# Editing a nanobody against an Actinomycetes carrier domain-containing protein

The target was a carrier domain-containing protein from Actinomycetes.

Target sequence: MSTAPADVEQTIREFLTRVEKLPEALTPDLPLYADGIGLDSLETAELSAILEDDHGTDPFQGDELPQTVGDILSFYAA

Starting nanobody, numbered sequentially along the chain: EVQLVESGGGLVQPGGSLRLSCAASGRTFSIDDNGWFRQAPGKGRELVASIKVGTGSTYYPDSVEGRFTISRDNAKRMVYLQMNSLRAEDTAVYYCAAAAPVSESYFLPYWGQGTQVTVSS

Computed backbone of the complex, before any changes:
């Protein structure tokens, strides 16, 4: 398994492309939910599962719910 | 709180049909979005159908569009997945899922135990 930031970012890009929510610029400060990308509850559940399956851990299971793309990337960089 | 129990899986020939059922219990059924996910051997889980609470709007990825239909019956607390024109690539464990719309710091999805669907000639 790989936790390199580029691998995690690619996972996010592929997911967002498939659900047709990839923005023109995927930046770390971009919000994940209604104020940004607009993930709904089941899209968020899917991304959570994909991240755990591909990278071994799930940032959405902690007490601190990720709010931005950068929050996800930072979870794996620590 | 919320419990989801899938049924209706089994062995079917290519081109066949199956209807999966998901019985939901607990307090939040009327406010949850519902979905069906699948996981094939060696692959990650993927969403194959969803239905939004309130509007009833549905979503399907291209791989199943036109073949799968999700529906829900609020009075019976049931979610269904009708699968037609099944192919070998549809072989997977199918999971029912529910989640309230994401808010500020709240995200709590629920998953069923899964039901096996096998499509083989």
């Amino acid at each position: 398994m790989s936790t390199a930031p580029a691998d995690v970012e690619q996972t996010i890009r592929e997911f967002l492309t498939r659900v047709e929510k990839l923005p023109e610029a995927l930046t770390p400060d971009l919000p994940l939910y209604a104020d940004g990308i607009g993930l709904d509850s089941l899209e968020t559940a899917e991304l959570s599962a994909i991240l755990e399956d591909d990278h071994g851990t799930d940032p959405f299971q902690g007490d601190e719910l990720p709010q931005t793309v950068g929050d996800i990337l930072s979870f794996y960089a620590a | 709180e919320v419990q989801l129990v899938e049924s209706g899986g089994g062995l079917v020939q290519p081109g066949g049909s199956l209807r999966l059922s998901c019985a939901a219990s607990g307090r939040t059924f009327s406010i949850d979005d519902n979905g069906w996910f699948r996981q094939a051997p060696g692959k990650g889980r993927e969403l194959v159908a969803s239905i939004k609470v309130g509007t009833g709007s549905t979503y399907y990825p291209d791989s199943v569009e036109g073949r799968f239909t999700i529906s829900r019956d609020n009075a019976k607390r049931m979610v269904y997945l009708q699968m037609n024109s099944l192919r070998a690539e549809d072989t997977a464990v199918y999971y029912c899922a529910a989640a309230a719309p994401v808010s500020e710091s709240y995200f709590l999805p629920y998953w069923g135990q899964g039901t096996q669907v096998t499509v083989s000639s």

All structures and outcomes here were computed predictions rather than measurements.

## S50L + Y106T

The binder's S50 (CDR2) grazed target L42, and its Y106 (CDR3) grazed target L65. The edits seemed to hurt predicted binding, so the starting sequence remained the working design. The variant could not be placed reliably on the target, leaving the cause open.

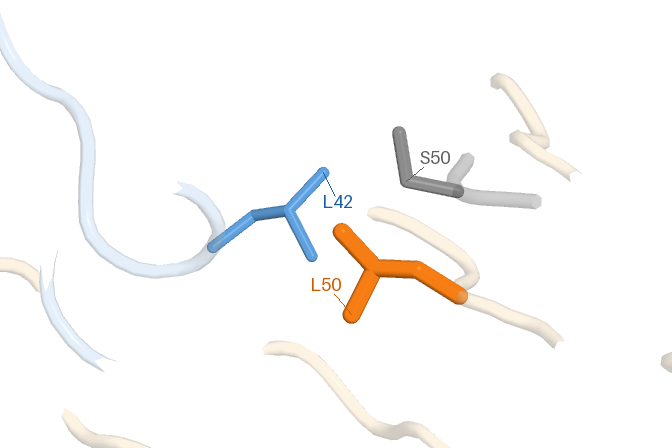
S50L beside target L42, with the old side chain gray, the new one orange and the target blue. The close-ups each come from a single predicted structure, whose polar contacts are dashed; a bond that most other predictions lack is treated as absent in the text.

## A97G + V102A

In CDR3, A97 brushed target L42, while V102 rested against target Y33 and S41. This variant was predicted to be a looser partner and was dropped. No dependable pose emerged; both edits removed nonpolar surface, which may have weakened packing.

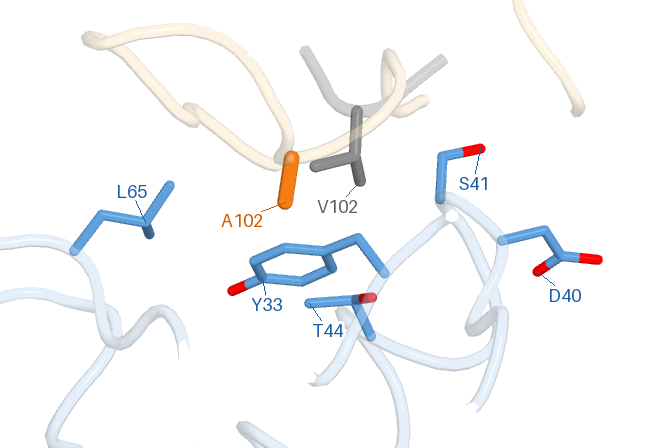
V102A near target Y33, S41 and L65.

## D33A + V102I

D33, in CDR1, hydrogen-bonded to target S41 and leaned on L42; V102 lay against target Y33 and S41. Modelled binding was essentially unaltered, and the working design stayed. A33 kept the L42 contact, and I102 met target Y33 and T44. The binder's D32 took over hydrogen bonding to S41, perhaps compensating for the missing aspartate.

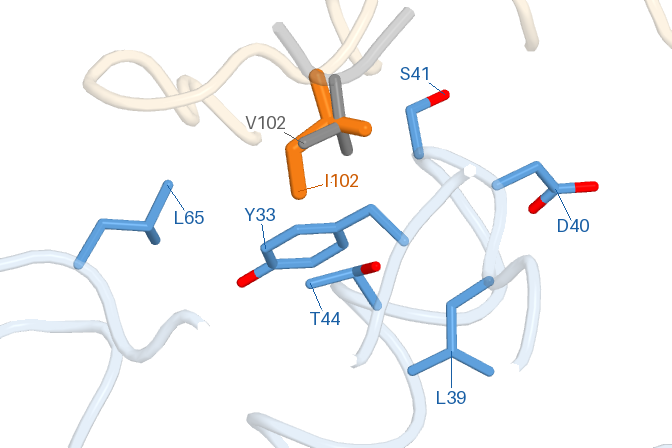
V102I among target Y33, S41 and T44.

## P101S + E104D

In CDR3, P101 skimmed target S41, and E104 had a backbone hydrogen bond with target Q67. Predicted affinity was about the same, and neither edit was kept. S101 still skimmed S41, while D104 had no lasting contact. A new salt bridge from framework R45 to target E52 may have offset that loss.

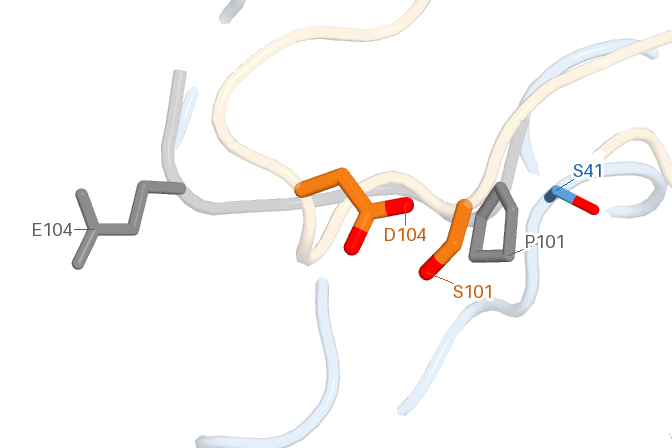
E104D + P101S near target S41, with the old binder laid onto the new pose.

## D33T + A97L + A99L

D33 contacted target S41 and L42. In CDR3, A97 lightly touched L42, and A99 lightly touched both. Predicted binding fell steeply, and the variant was discarded. It had no trustworthy pose, but two leucines may have been too bulky for the space the alanines occupied.

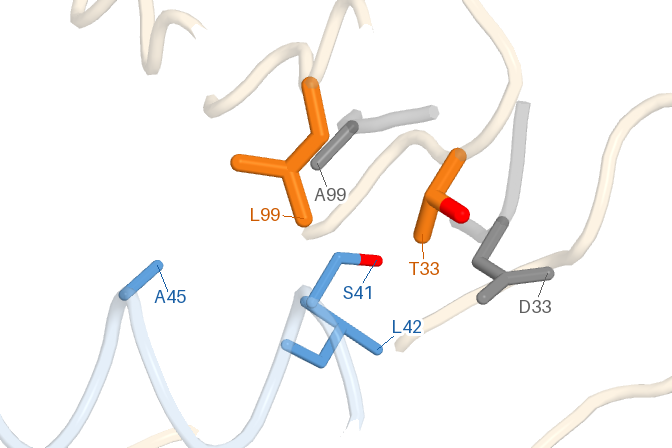
A99L + D33T beside target S41, L42 and A45.

## S50R + A99T

Binder S50 and A99 both sat at the edge of target L42, with A99 also near S41. I'd call this pair a predicted loser, and it was set aside. The binding geometry was uncertain, though added bulk at position 99 may again have fitted poorly.

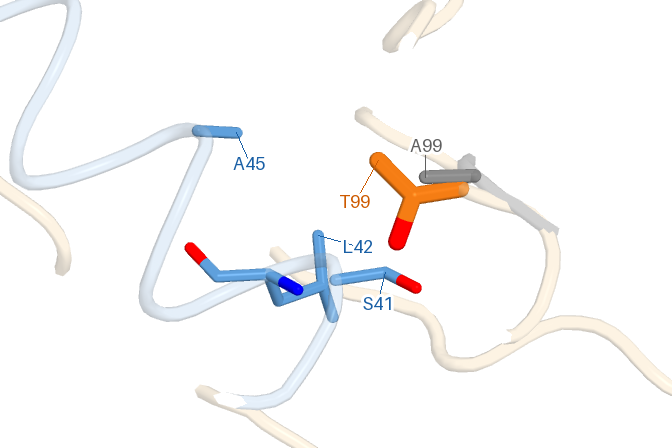
A99T facing target S41, L42 and A45.

## Y106S + F107Y + L108K

In CDR3, Y106 grazed target L65, F107 lay across S41, T44, A45, F60 and L65, and L108 had no stable contact. The edits seemed to help predicted binding greatly, and this became the working design.

The binder shifted on the target. S106 met target Y33, while Y107 settled against Y33, D40, S41 and T44. K108 lay along target L65 and hydrogen-bonded to the F60 backbone. Binder R45 gained a salt bridge with E52, while V102 left target Y33 and S41. Tyrosine plausibly suited the partly polar patch, and lysine offered both a greasy stem and a hydrogen-bond donor, but no single edit could be credited.

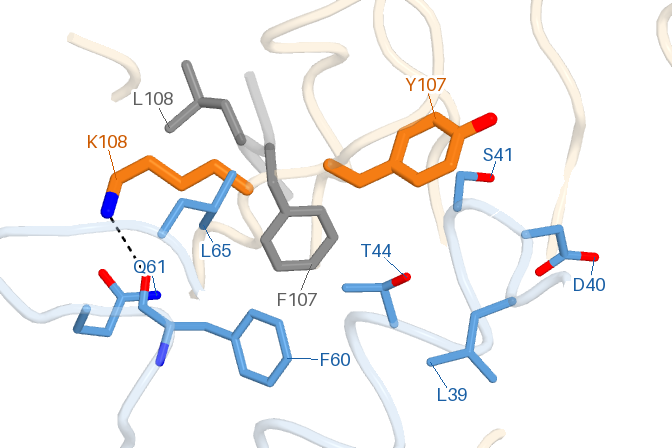
F107Y + L108K among target D40, S41, T44, F60 and L65.

## N34T + V102P

N34, in CDR1, brushed target L42, and V102 now rested on target L65. The variant was expected to bind more loosely and was not kept. T34 still brushed L42, but P102 hardly reached L65. Binder K108 lost its hydrogen bond to F60, and P109 lost contact with S48, suggesting that proline had distorted CDR3.

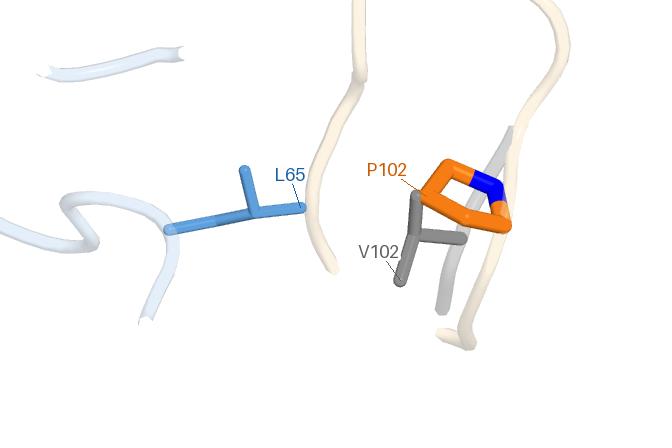
V102P beside target L65.

## S105D + S106Y + K108S

In CDR3, S105 skimmed target Y33 and A34, S106 leaned on Y33, and K108 held F60 and L65. Modelled binding was severely impaired, so the working design stood. The pose moved, and none of the new residues made steady contact. Serine was probably too short to replace lysine, and tyrosine at 106 may have disfavored the shifted arrangement.

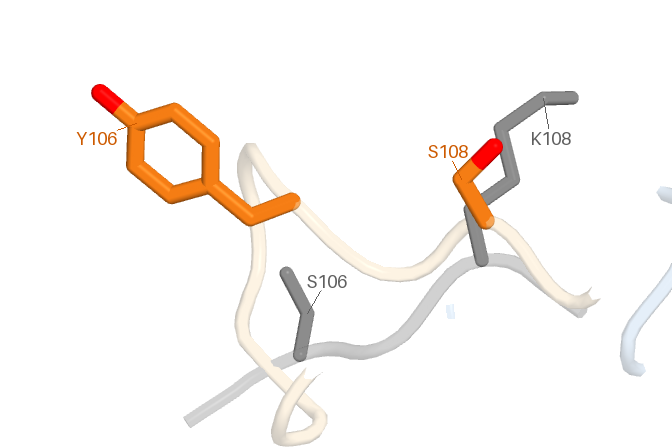
K108S + S106Y, with the old binder laid onto the new pose and no target residue close enough to draw.

## D33E + S105V

D33 hydrogen-bonded to target S41, while S105 lightly touched target Y33 and A34. Predicted affinity was far lower, and the variant was dropped. The binder shifted, V105 lost touch with the target, and the R45 salt bridge to target E52 disappeared. E33 contacted L42 but approached target D40, so repulsion between the acids may have contributed.

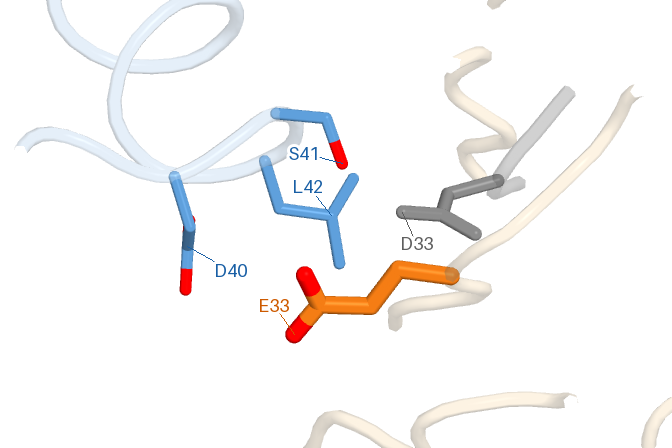
D33E near target D40, S41 and L42.

## N34I + A99Y + P109L

N34 grazed target L42, and A99 sat against S41. P109, in CDR3, nestled among target A45, S48 and F60, with a backbone hydrogen bond to Q61. Predicted binding dropped sharply, and the edits were discarded. No reliable pose was found; crowding at 99 or losing the rigid proline could have been responsible.

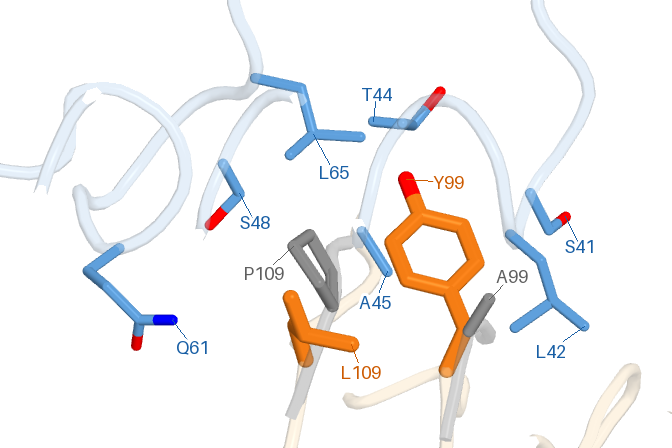
P109L + A99Y near target S41, A45, S48 and Q61.

## D33Y + S105D

The starting points were again D33, bonded to target S41, and S105, at the fringe of target Y33 and A34. I'd call this pair a predicted winner, and it became the working design.

The binder's new Y33 covered target S41 and L42, while D32 supplied the hydrogen bond to S41. D105 met target A34, despite the like charge of nearby D35. Framework L47 gained contact with L42 and W111 hydrogen-bonded to S48, although binder K52 lost its salt bridge with D40. Better coverage of hydrophobic L42 may have outweighed the electrostatic costs.

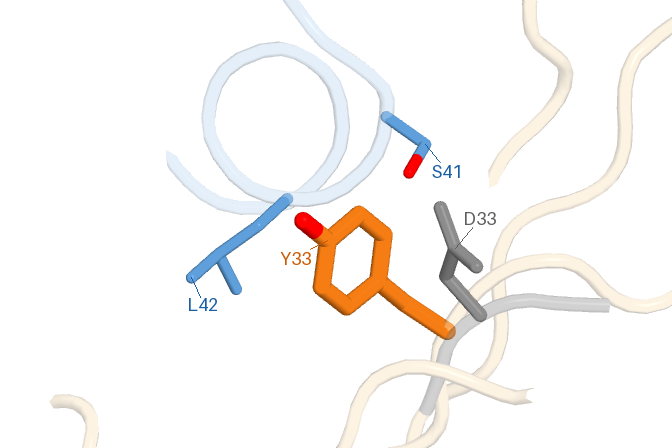
D33Y against target S41 and L42.

## S106Y + K108E

S106 touched target Y33, and K108 engaged target L65 and the F60 backbone. These edits seemed to hurt predicted binding badly and were not kept. The pose was unresolved. Glutamate could not donate lysine's hydrogen bond and added negative charge against an acidic target, though the tyrosine may have shared the blame.

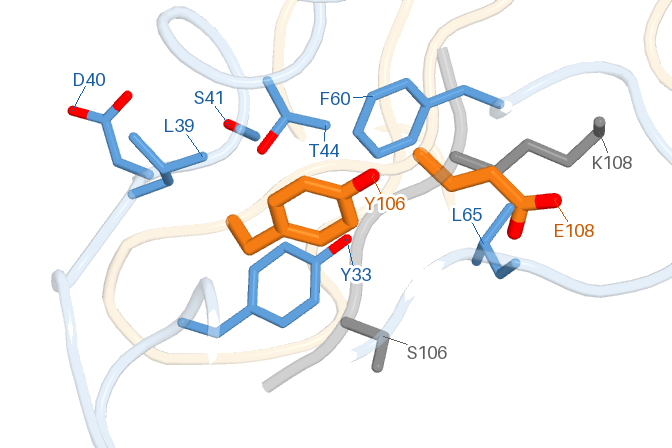
S106Y + K108E near target Y33, F60 and L65, with the variant laid onto the earlier design's pose.

## D32P + D105S

D32, in CDR1, hydrogen-bonded to target S41, and D105 rested on A34. The variant was predicted to be a much looser partner and was dropped. P32 made no steady contact, and S105 only skimmed target Y33 and A34. Binder S50 lost contact with L42, and Y107 with target Y33. The K52 salt bridge to D40 returned, but apparently could not make up for these losses.

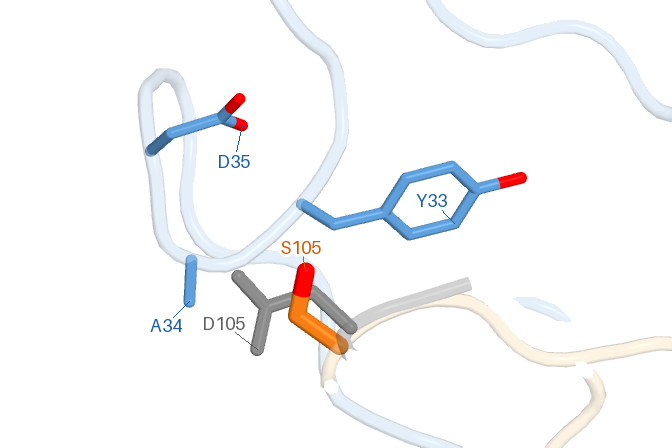
D105S near target Y33, A34 and D35.

## D32S + P109L

D32 held target S41, while P109 contacted A45, S48, F60 and Q61. Modelled binding was strongly impaired, leaving the working design unchanged. No credible pose emerged. Both edits replaced well-connected residues, so either could have mattered.

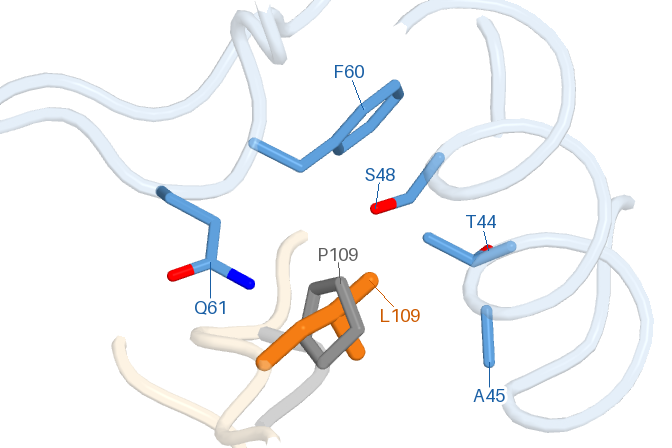
P109L among target A45, S48, F60 and Q61.

## Y33V + T55D

The binder's Y33 lay on target S41 and L42; T55, in CDR2, had no lasting contact. Predicted affinity was higher, and both edits entered the working design. V33 kept the same partners, suggesting that a compact hydrophobic side chain sufficed. D55 also made no steady contact, so the contacts did not explain the gain.

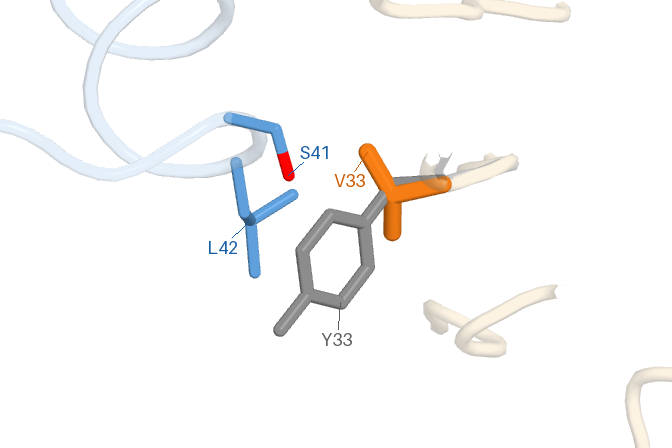
Y33V against target S41 and L42.

## S50W + S106I

S50 now rested on target L42, and S106 on target Y33. Predicted binding stayed about level, and the edits were not adopted. W50 reached L42 and A45, I106 kept the target Y33 contact, and P109 gained T44. However, binder V33 lost L42 and Y107 lost target Y33, so the larger side chains seemingly just redistributed the packing.

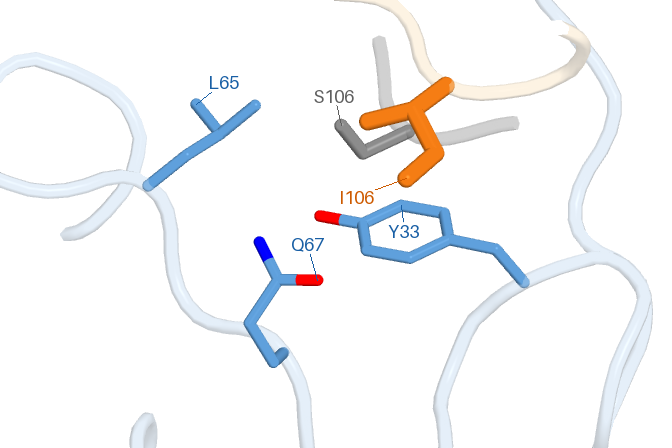
S106I near target Y33, L65 and Q67.

## What the predictions favored

The best design carried D33V + T55D + S105D + Y106S + F107Y + L108K. It was predicted to bind far better than the start, with a confidently modelled interface.

Final sequence: EVQLVESGGGLVQPGGSLRLSCAASGRTFSIDVNGWFRQAPGKGRELVASIKVGDGSTYYPDSVEGRFTISRDNAKRMVYLQMNSLRAEDTAVYYCAAAAPVSEDSYKPYWGQGTQVTVSS

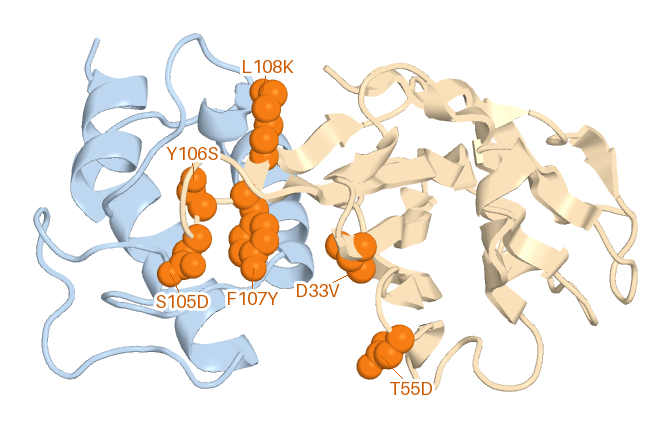
The final complex, with the target pale blue, the binder pale orange and the side chains that differ from the start as orange spheres.

In CDR3, the predictions favored tyrosine at 107 against target Y33, D40, S41 and T44, lysine at 108 reaching the F60 backbone and L65, and proline at 109 against A45, S48 and F60. Binder V102 added nonpolar contact with L65, D105 met A34, and serine or isoleucine at 106 could sit against target Y33.

Around target S41 and L42, they favored a hydrogen-bonding aspartate at binder position 32, a hydrophobic residue at 33 and a small alanine at 99. The framework mattered too: R45 paired with target E52 and D53, F37 met E46, L47 covered L42, and W111 lay on A45 and A49 while hydrogen-bonding to S48.

The predictions argued against enlarging binder A99, placing glutamate at 33 near target D40, putting alanine or proline at 102, restoring tyrosine at 106, and replacing D32, K108 or P109. Every variant combined edits, so these preferences for individual positions remained inferences.